# Design review: a minibinder against LptA

The target is LptA from an Alphaproteobacteria bacterium, a periplasmic protein that helps carry lipopolysaccharide to the outer membrane. The site is a stretch of its β-sheet and the adjoining loops, against which a 70-residue minibinder lays its first strand and third helix. All structures and effects described here are computed predictions, and no binding has been measured.

Target sequence: MGLRLCRLLLFVLFTTYQGAWAQNAAPGLGAQHDSSQPIEITADTLDVSQTDQTALFSGKVVATQGDMRLGSDNLRVHYRNEEAEAEKAAISRLDAIGNVTVSSPTEMAQGEWGVYDVDSGQITLGGNVVLTRGENVLRGEQLVIDLESGQSRITSKKDGGGRVKGLFVPSKKQTR

Starting binder: QSLAEVVDRAGEEIARQDSPNIRIRLNLEGVDMPRLTEEQVEARKRRYGKLMKSKAARELFYFLLRLFAN

The predicted pose of the binder on its target:
């Protein structure tokens, strides 16, 4: 087993400019997310049903991963008992229900429910969604965040009468 | 009460039920939140894994360990 690692030596502090204009989209809720970081969950109670393969956290639920924070009244975790190798995550989906908030250092979103489909890498927040980014406030019925691409989209569709409002294309790149 | 103590109580209850239809409820209110280290996880797998004869019981307990691990 031959593994060699990197041998880099070039550093690039040649571009220390703060664009006085809008360049790539600023990081969104999912743009800088590192899903390999641990998820910590606090709540008042945890109920587990082996038959349903679900774990339900209830009571002032807070979940954190890196700089992202989720709050809700309830959080249902759908898990797998398969050994399908270590490649598949043990958790397949998270359902957040009741007074849902999702925040990062730069953005906050509110809704009545949220779903994180781990297999597809997609987060959906719905139910009178309010997204706050700096001084901008966007409202819609649903917010979809694709963690793979870093794109997010908020829609105001209800009964097919609404129009698509905001479409965010968050930058996947960040400078530390 | 530490998270490790909660996990140990869960392990004992799961082992006691040891059936295909396990249901448990854990009180997490006020629990000190140091997550389990890899060493703590492995120790509990060894300790409780032998007490759980049903596959369902072991799978549930191992899921809880992963849920609360670093």
């Amino acid at each position: 087993m031959g593994l060699r690692l990197c041998r880099l030596l070039l550093f690039v502090l040649f571009t220390t400019y703060q664009g006085a204009w809008a360049q790539n989209a600023a990081p969104g809720l999912g743009a800088q997310h590192d899903s390999s970081q641990p998820i910590e969950i606090t709540a008042d109670t945890l109920d587990v049903s082996q038959t349903d393969q679900t774990a339900l956290f209830s009571g002032k639920v807070v979940a954190t991963q890196g700089d992202m924070r989720l709050g809700s009244d309830n959080l249902r975790v759908h898990y797998r008992n398969e050994e399908a190798e270590a490649e598949k995550a043990a958790i397949s989906r998270l359902d957040a229900i009741g007074n849902v908030t999702v925040s990062s250092p730069t953005e906050m979103a509110q809704g009545e429910w949220g779903v994180y489909d781990v297999d597809s890498g997609q987060i959906t927040l719905g139910g009178n969604v309010v997204l706050t980014r700096g001084e901008n406030v966007l409202r819609g019925e649903q917010l979809v965040i694709d963690l793979e691409s870093g794109q997010s989209r908020i829609t105001s569709k209800k009964d097919g009468g609404g129009r698509v409002k905001g479409l965010f294309v968050p930058s996947k790149k960040q400078t530390r | 009460q530490s998270l490790a103590e909660v996990v140990d109580r869960a392990g004992e209850e799961i082992a006691r039920q040891d059936s295909p239809n396990i249901r448990i409820r854990l009180n997490l209110e006020g629990v000190d939140m140091p997550r389990l280290t890899e060493e703590q996880v492995e120790a509990r797998k060894r300790r409780y894994g032998k007490l759980m004869k049903s596959k369902a019981a072991r799978e549930l307990f191992y899921f809880l360990l992963r849920l609360f691990a670093n």

Each design is compared with the parent sequence, meaning the best binder up to that point. Replacements are always in the binder.

## Side chains around the target's L46, V48 and F57

The short version for L67F: likely worse binding. The binder's L67, on the third helix, rests against the target's F57. Phenylalanine keeps that contact and also reaches the target's I41 and I91, so the contacts alone do not explain the decline. The ring may fit less comfortably than leucine, which stays.

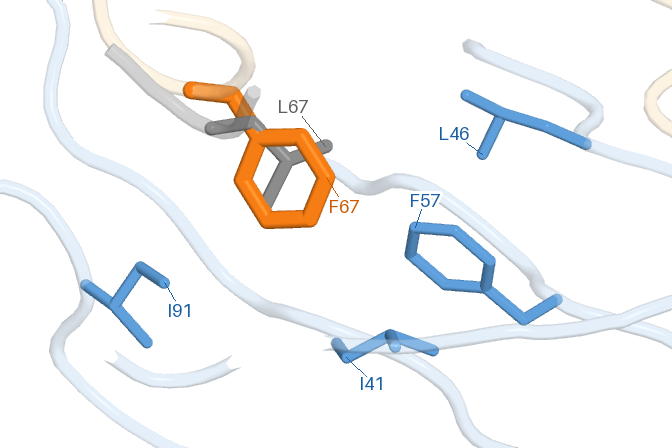
L67F beside the target's I41, L46, F57 and I91, with the old side chain in gray, the new one in orange and target residues in blue. Dashes in these pictures mark polar contacts in a single prediction; some don't hold up in repeat predictions, and the text doesn't count them.

Judged against the parent sequence, L26F confers diminished predicted binding. Either residue at this strand position forms a backbone hydrogen bond with the target's L46 and touches its side chain. However, the binder's nearby I24 loses its side-chain contact with the target's V48, suggesting that the rigid ring disturbs its neighbours. Leucine is retained.

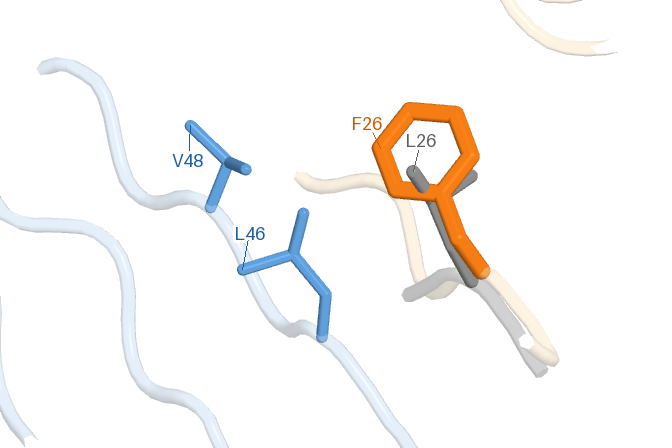
L26F with the target's L46 and V48.

With I24V and L60V applied, binding is predicted to be enhanced. Binder position 24, on the strand, keeps its backbone bond and side-chain contact with the target's V48, while position 60, on the helix, still meets the target's V48 and Q50. The binder's N21 trades its hydrogen bond to the target's T51 for simple contact. Smaller side chains may let strand and helix settle around V48, though neither replacement can be credited separately. Both enter the parent sequence.

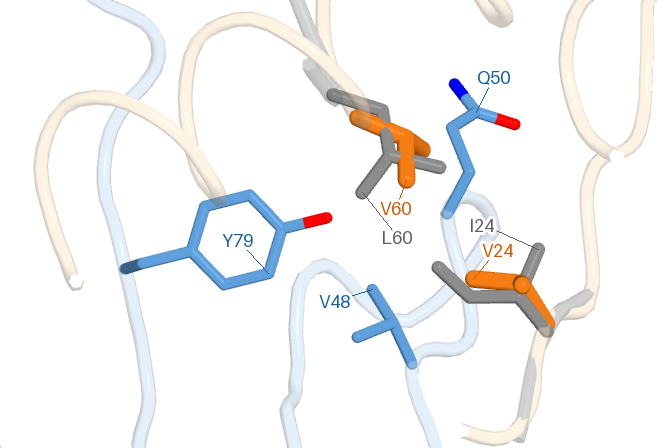
I24V and L60V with the target's V48, Q50 and Y79.

## The paired strand and the helix beside it

Consider R25S with F68R, a pair expected to worsen binding greatly. Serine on the binder's strand offers the target's D47 a hydrogen bond where arginine made a salt bridge. On the helix, F68 covers the target's L46, whereas arginine there meets the target's E40 instead. Losing either the charge pair or the hydrophobic cover could be costly, and both replacements are dropped.

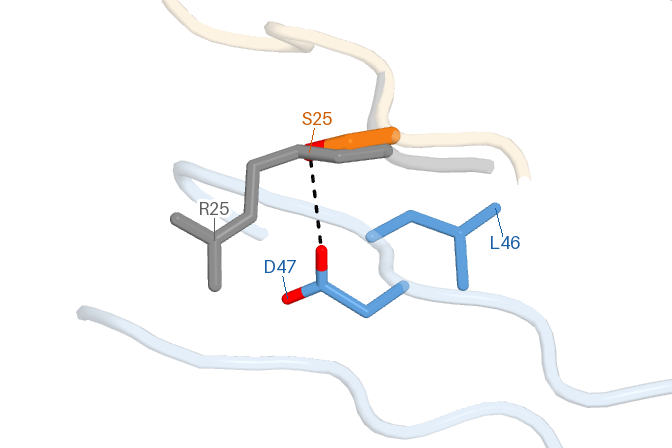
R25S with the target's L46 and D47.

For L28M with L67Y, the computed verdict is strongly detrimental. In the loop after the binder's strand, methionine keeps the backbone bond to the target's D44 but loses leucine's contacts with the target's L46 and F57. Tyrosine at binder position 67 still touches F57 and adds contact with the target's I41, including a hydrogen bond to its backbone. That bond seemingly cannot offset a disrupted hydrophobic cluster, although the blame cannot be divided. Both leucines stay.

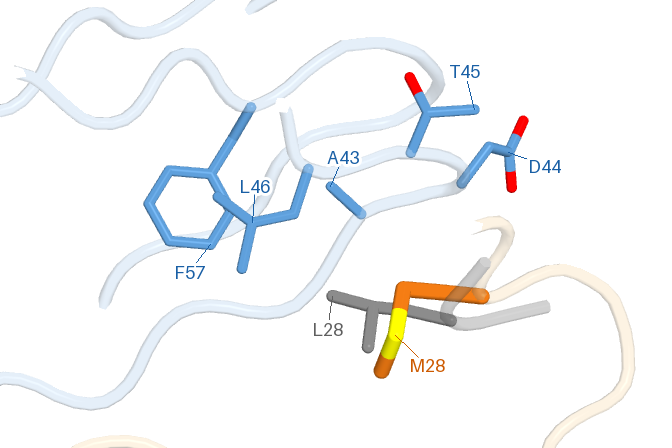
L28M with the target's D44, L46 and F57 among the surrounding residues.

V24F with A56Y yields a binder predicted to grip the target about as firmly as the parent sequence. Binder position 24 still engages the target's V48, and position 56, on the helix, still lies against the target's Q50. The rings find no new partners, and the binder's V60 loses touch with V48. The bulk may be tolerated, or two effects may cancel. Neither replacement is kept.

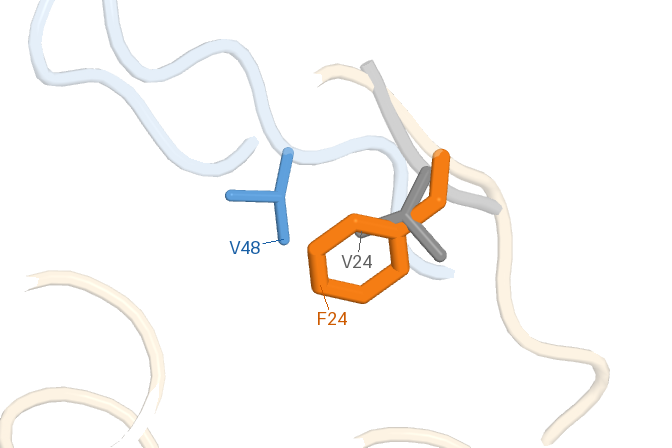
V24F with the target's V48.

## Loops and charges at the margins

The short version for E59R: likely better binding. The binder's E59, on the helix, hydrogen-bonds to the target's N81 but sits close to the like charge of the target's E83. Arginine forms a salt bridge with E83, stays against N81 and also reaches the target's Q50. The binder's N21 regains its hydrogen bond to the target's T51 as well. Turning repulsion into attraction plausibly explains the gain, and R59 joins the parent sequence.

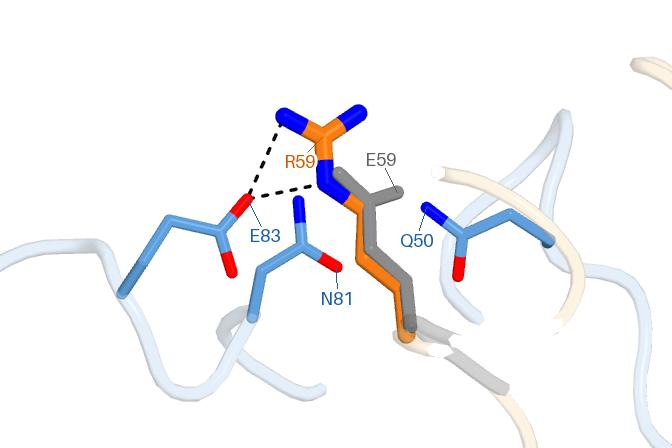
E59R with the target's Q50, N81 and E83.

Against that parent sequence, E29K confers essentially no change in modelled binding. This binder loop residue makes a backbone hydrogen bond to the target's D44 in both versions. Lysine removes a like-charge pairing and touches D44, but forms no salt bridge, perhaps because these charges are well screened by water. E29 stays.

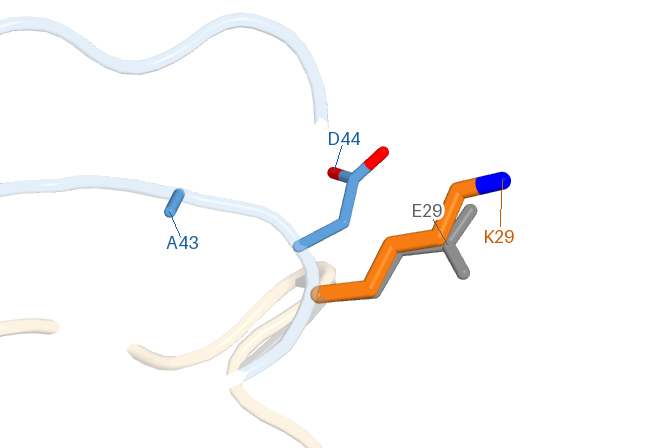
E29K with the target's A43 and D44.

With R35S and F63Y applied, binding is presumably much reduced. The binder's loop residue R35 forms a salt bridge with the target's E40, while serine makes no lasting contact. On the binder's helix, F63 lies against the target's A55 and Y79, and tyrosine keeps only Y79. Its hydroxyl may suit this largely nonpolar spot poorly, but the lost salt bridge could matter as much. Neither replacement is carried forward.

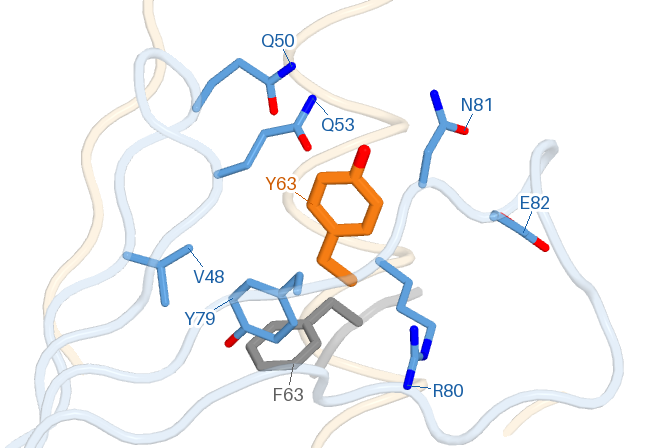
F63Y with nearby target residues, including V48, Q50 and Y79.

Consider N21D with P34K, which together improve predicted binding. Both lie in binder loops. Aspartate keeps asparagine's hydrogen bond to the target's T51, and position 34 has no persistent target contact before or after. Elsewhere, the binder's R23 gains contact with the target's S49, and its L28 loses contact with the target's L46. These shifts offer no clear explanation, and the responsible replacement is unknown. Both pass into the parent sequence.

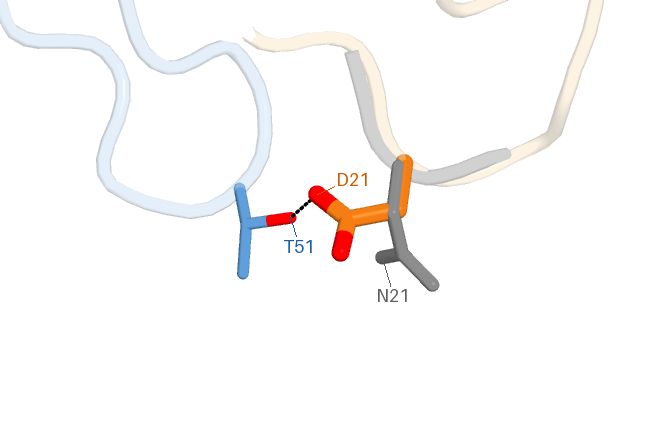
N21D with the target's T51.

## The third helix and its neighbours across the sheet

The predicted verdict on M33N with F63W is detrimental. The binder's loop residue M33 leans on the target's T42, which asparagine only grazes. Tryptophan at binder position 63 keeps the target's A55 and Y79, adds its V48 and hydrogen-bonds to the backbone of its A90. Either the lost methionine contact outweighs these additions or the larger ring brings strain. The parent sequence is unchanged.

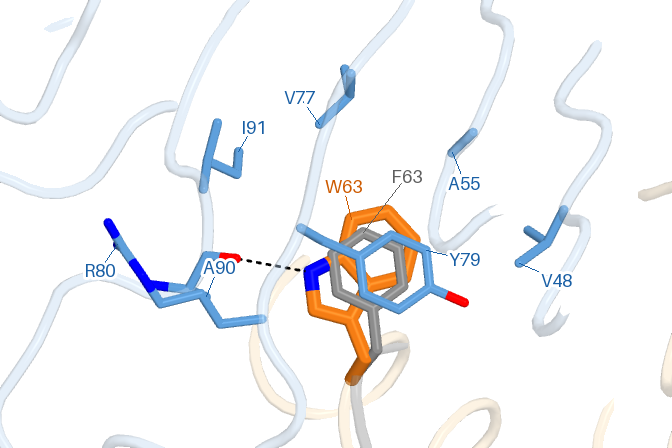
F63W with target residues including V48, A55, Y79 and A90.

R35E with L67G yields a binder expected to grip far less firmly. Binder position 35 loses the target's E40, whose charge glutamate would repel. Glycine at position 67 gives up the target's F57 and may also loosen the helix. The binder's L28 leaves F57 too, and its K45 and R66 both part from the target's E82, so the disturbance spreads beyond the replaced residues. Both replacements are discarded.

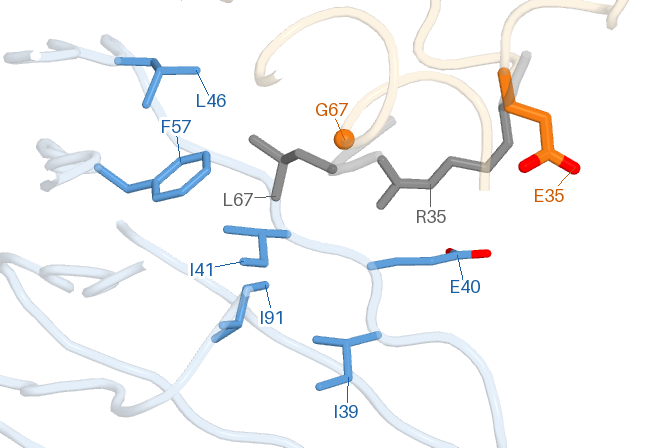
R35E and L67G with target residues including E40, I41 and F57.

The short version for R25A with F63H: likely much worse binding. Alanine on the binder's strand cannot make the salt bridge and scarcely reaches the target's D47. Histidine, more polar than phenylalanine, keeps the target's Y79 but loses its A55. The binder's K45 and R59 also lose their salt bridges to the target's E82 and E83, and its R66 leaves E82. Either replacement could have unsettled the fit, and neither is adopted.

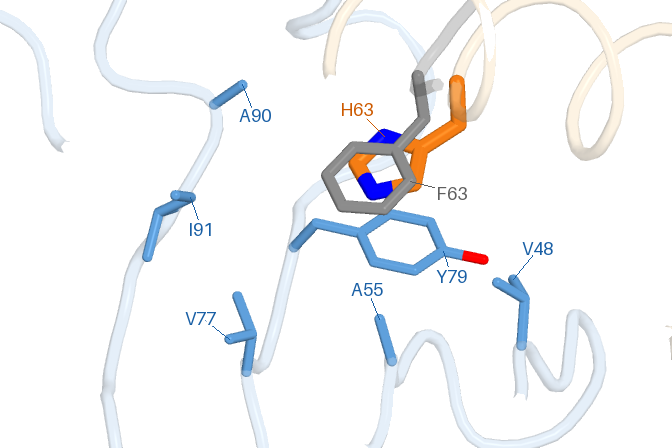
F63H with target residues including A55, V77 and Y79.

Relative to the parent sequence, L64E confers sharply diminished predicted binding. The binder's L64, on the helix, only brushes the target's L46 and V48. Glutamate makes fuller contact with V48, while the binder's R23 loses the target's S49. The probable cost is placing a charge among hydrophobic side chains, possibly weakening the binder's own core as well. Leucine stays.

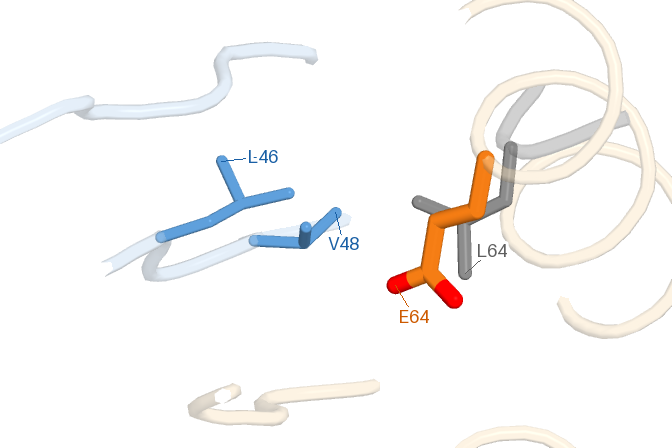
L64E with the target's L46 and V48.

With L26M applied, binding is presumably maintained. Methionine on the binder's strand preserves both the backbone bond and the side-chain contact with the target's L46. A flexible chain near leucine's size appears to fit where phenylalanine fits less well. With no clear gain, L26 is kept.

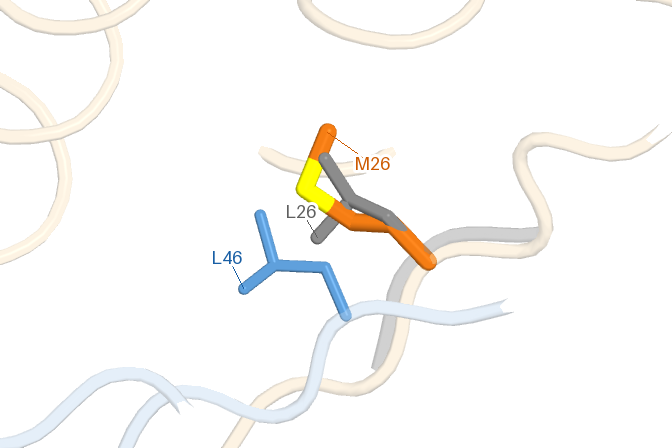
L26M with the target's L46.

Consider R66H, which is expected to worsen binding. The binder's R66, on the helix, touches the target's E82 and A90. Histidine, shorter and mostly uncharged, keeps only A90, and the salt bridge from the binder's K45 to E82 also disappears. Arginine's reach and charge probably help hold this acidic loop, so it stays.

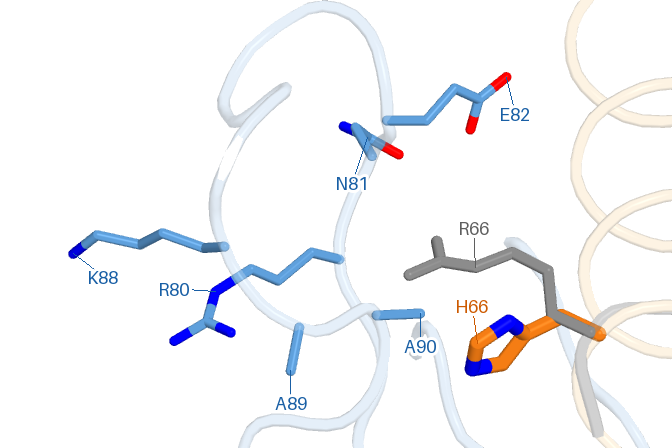
R66H with target residues including N81, E82 and A90.

## What the target wants from a binder

The best design carries N21D, I24V, P34K, E59R and L60V. It is predicted to bind far better than the starting binder, with a confidently modelled interface.

Final binder: QSLAEVVDRAGEEIARQDSPDIRVRLNLEGVDMKRLTEEQVEARKRRYGKLMKSKAARRVFYFLLRLFAN

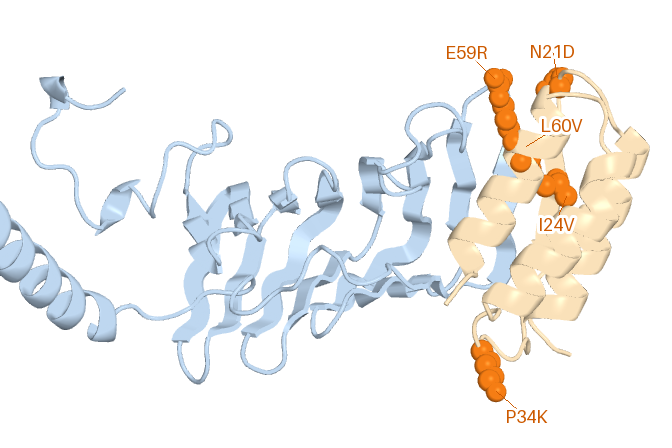
The whole final complex, with the target in pale blue, the binder in pale orange and side chains that differ from the start as orange spheres.

The predictions favor a binder whose residues 22, 24, 26, 28 and 29 make backbone hydrogen bonds along the target's edge from Q50 to D44. Beside this pairing, they favor hydrophobic cover for the target's L46, V48 and F57: leucine or methionine at binder position 26, leucine at 64 and 67, and the valine pair at 24 and 60. The binder's L28, F68 and F63, the last against the target's A55 and Y79, also look worth keeping, though each is replaced only alongside another residue.

At the margins, the predictions favor long, positive side chains facing the target's acids. The clearest cases are the binder's R59 opposite the target's E83 and its R66 beside the target's E82. Paired replacements suggest the same for the binder's R25 at the target's D47 and its R35 at the target's E40, whereas reversing the charge at binder position 29 brings no evident benefit.

The changes to avoid, on these predictions, are a charge at binder position 64, aromatic rings at 26 or 67, and shortening the arginines that meet the target's acidic rim.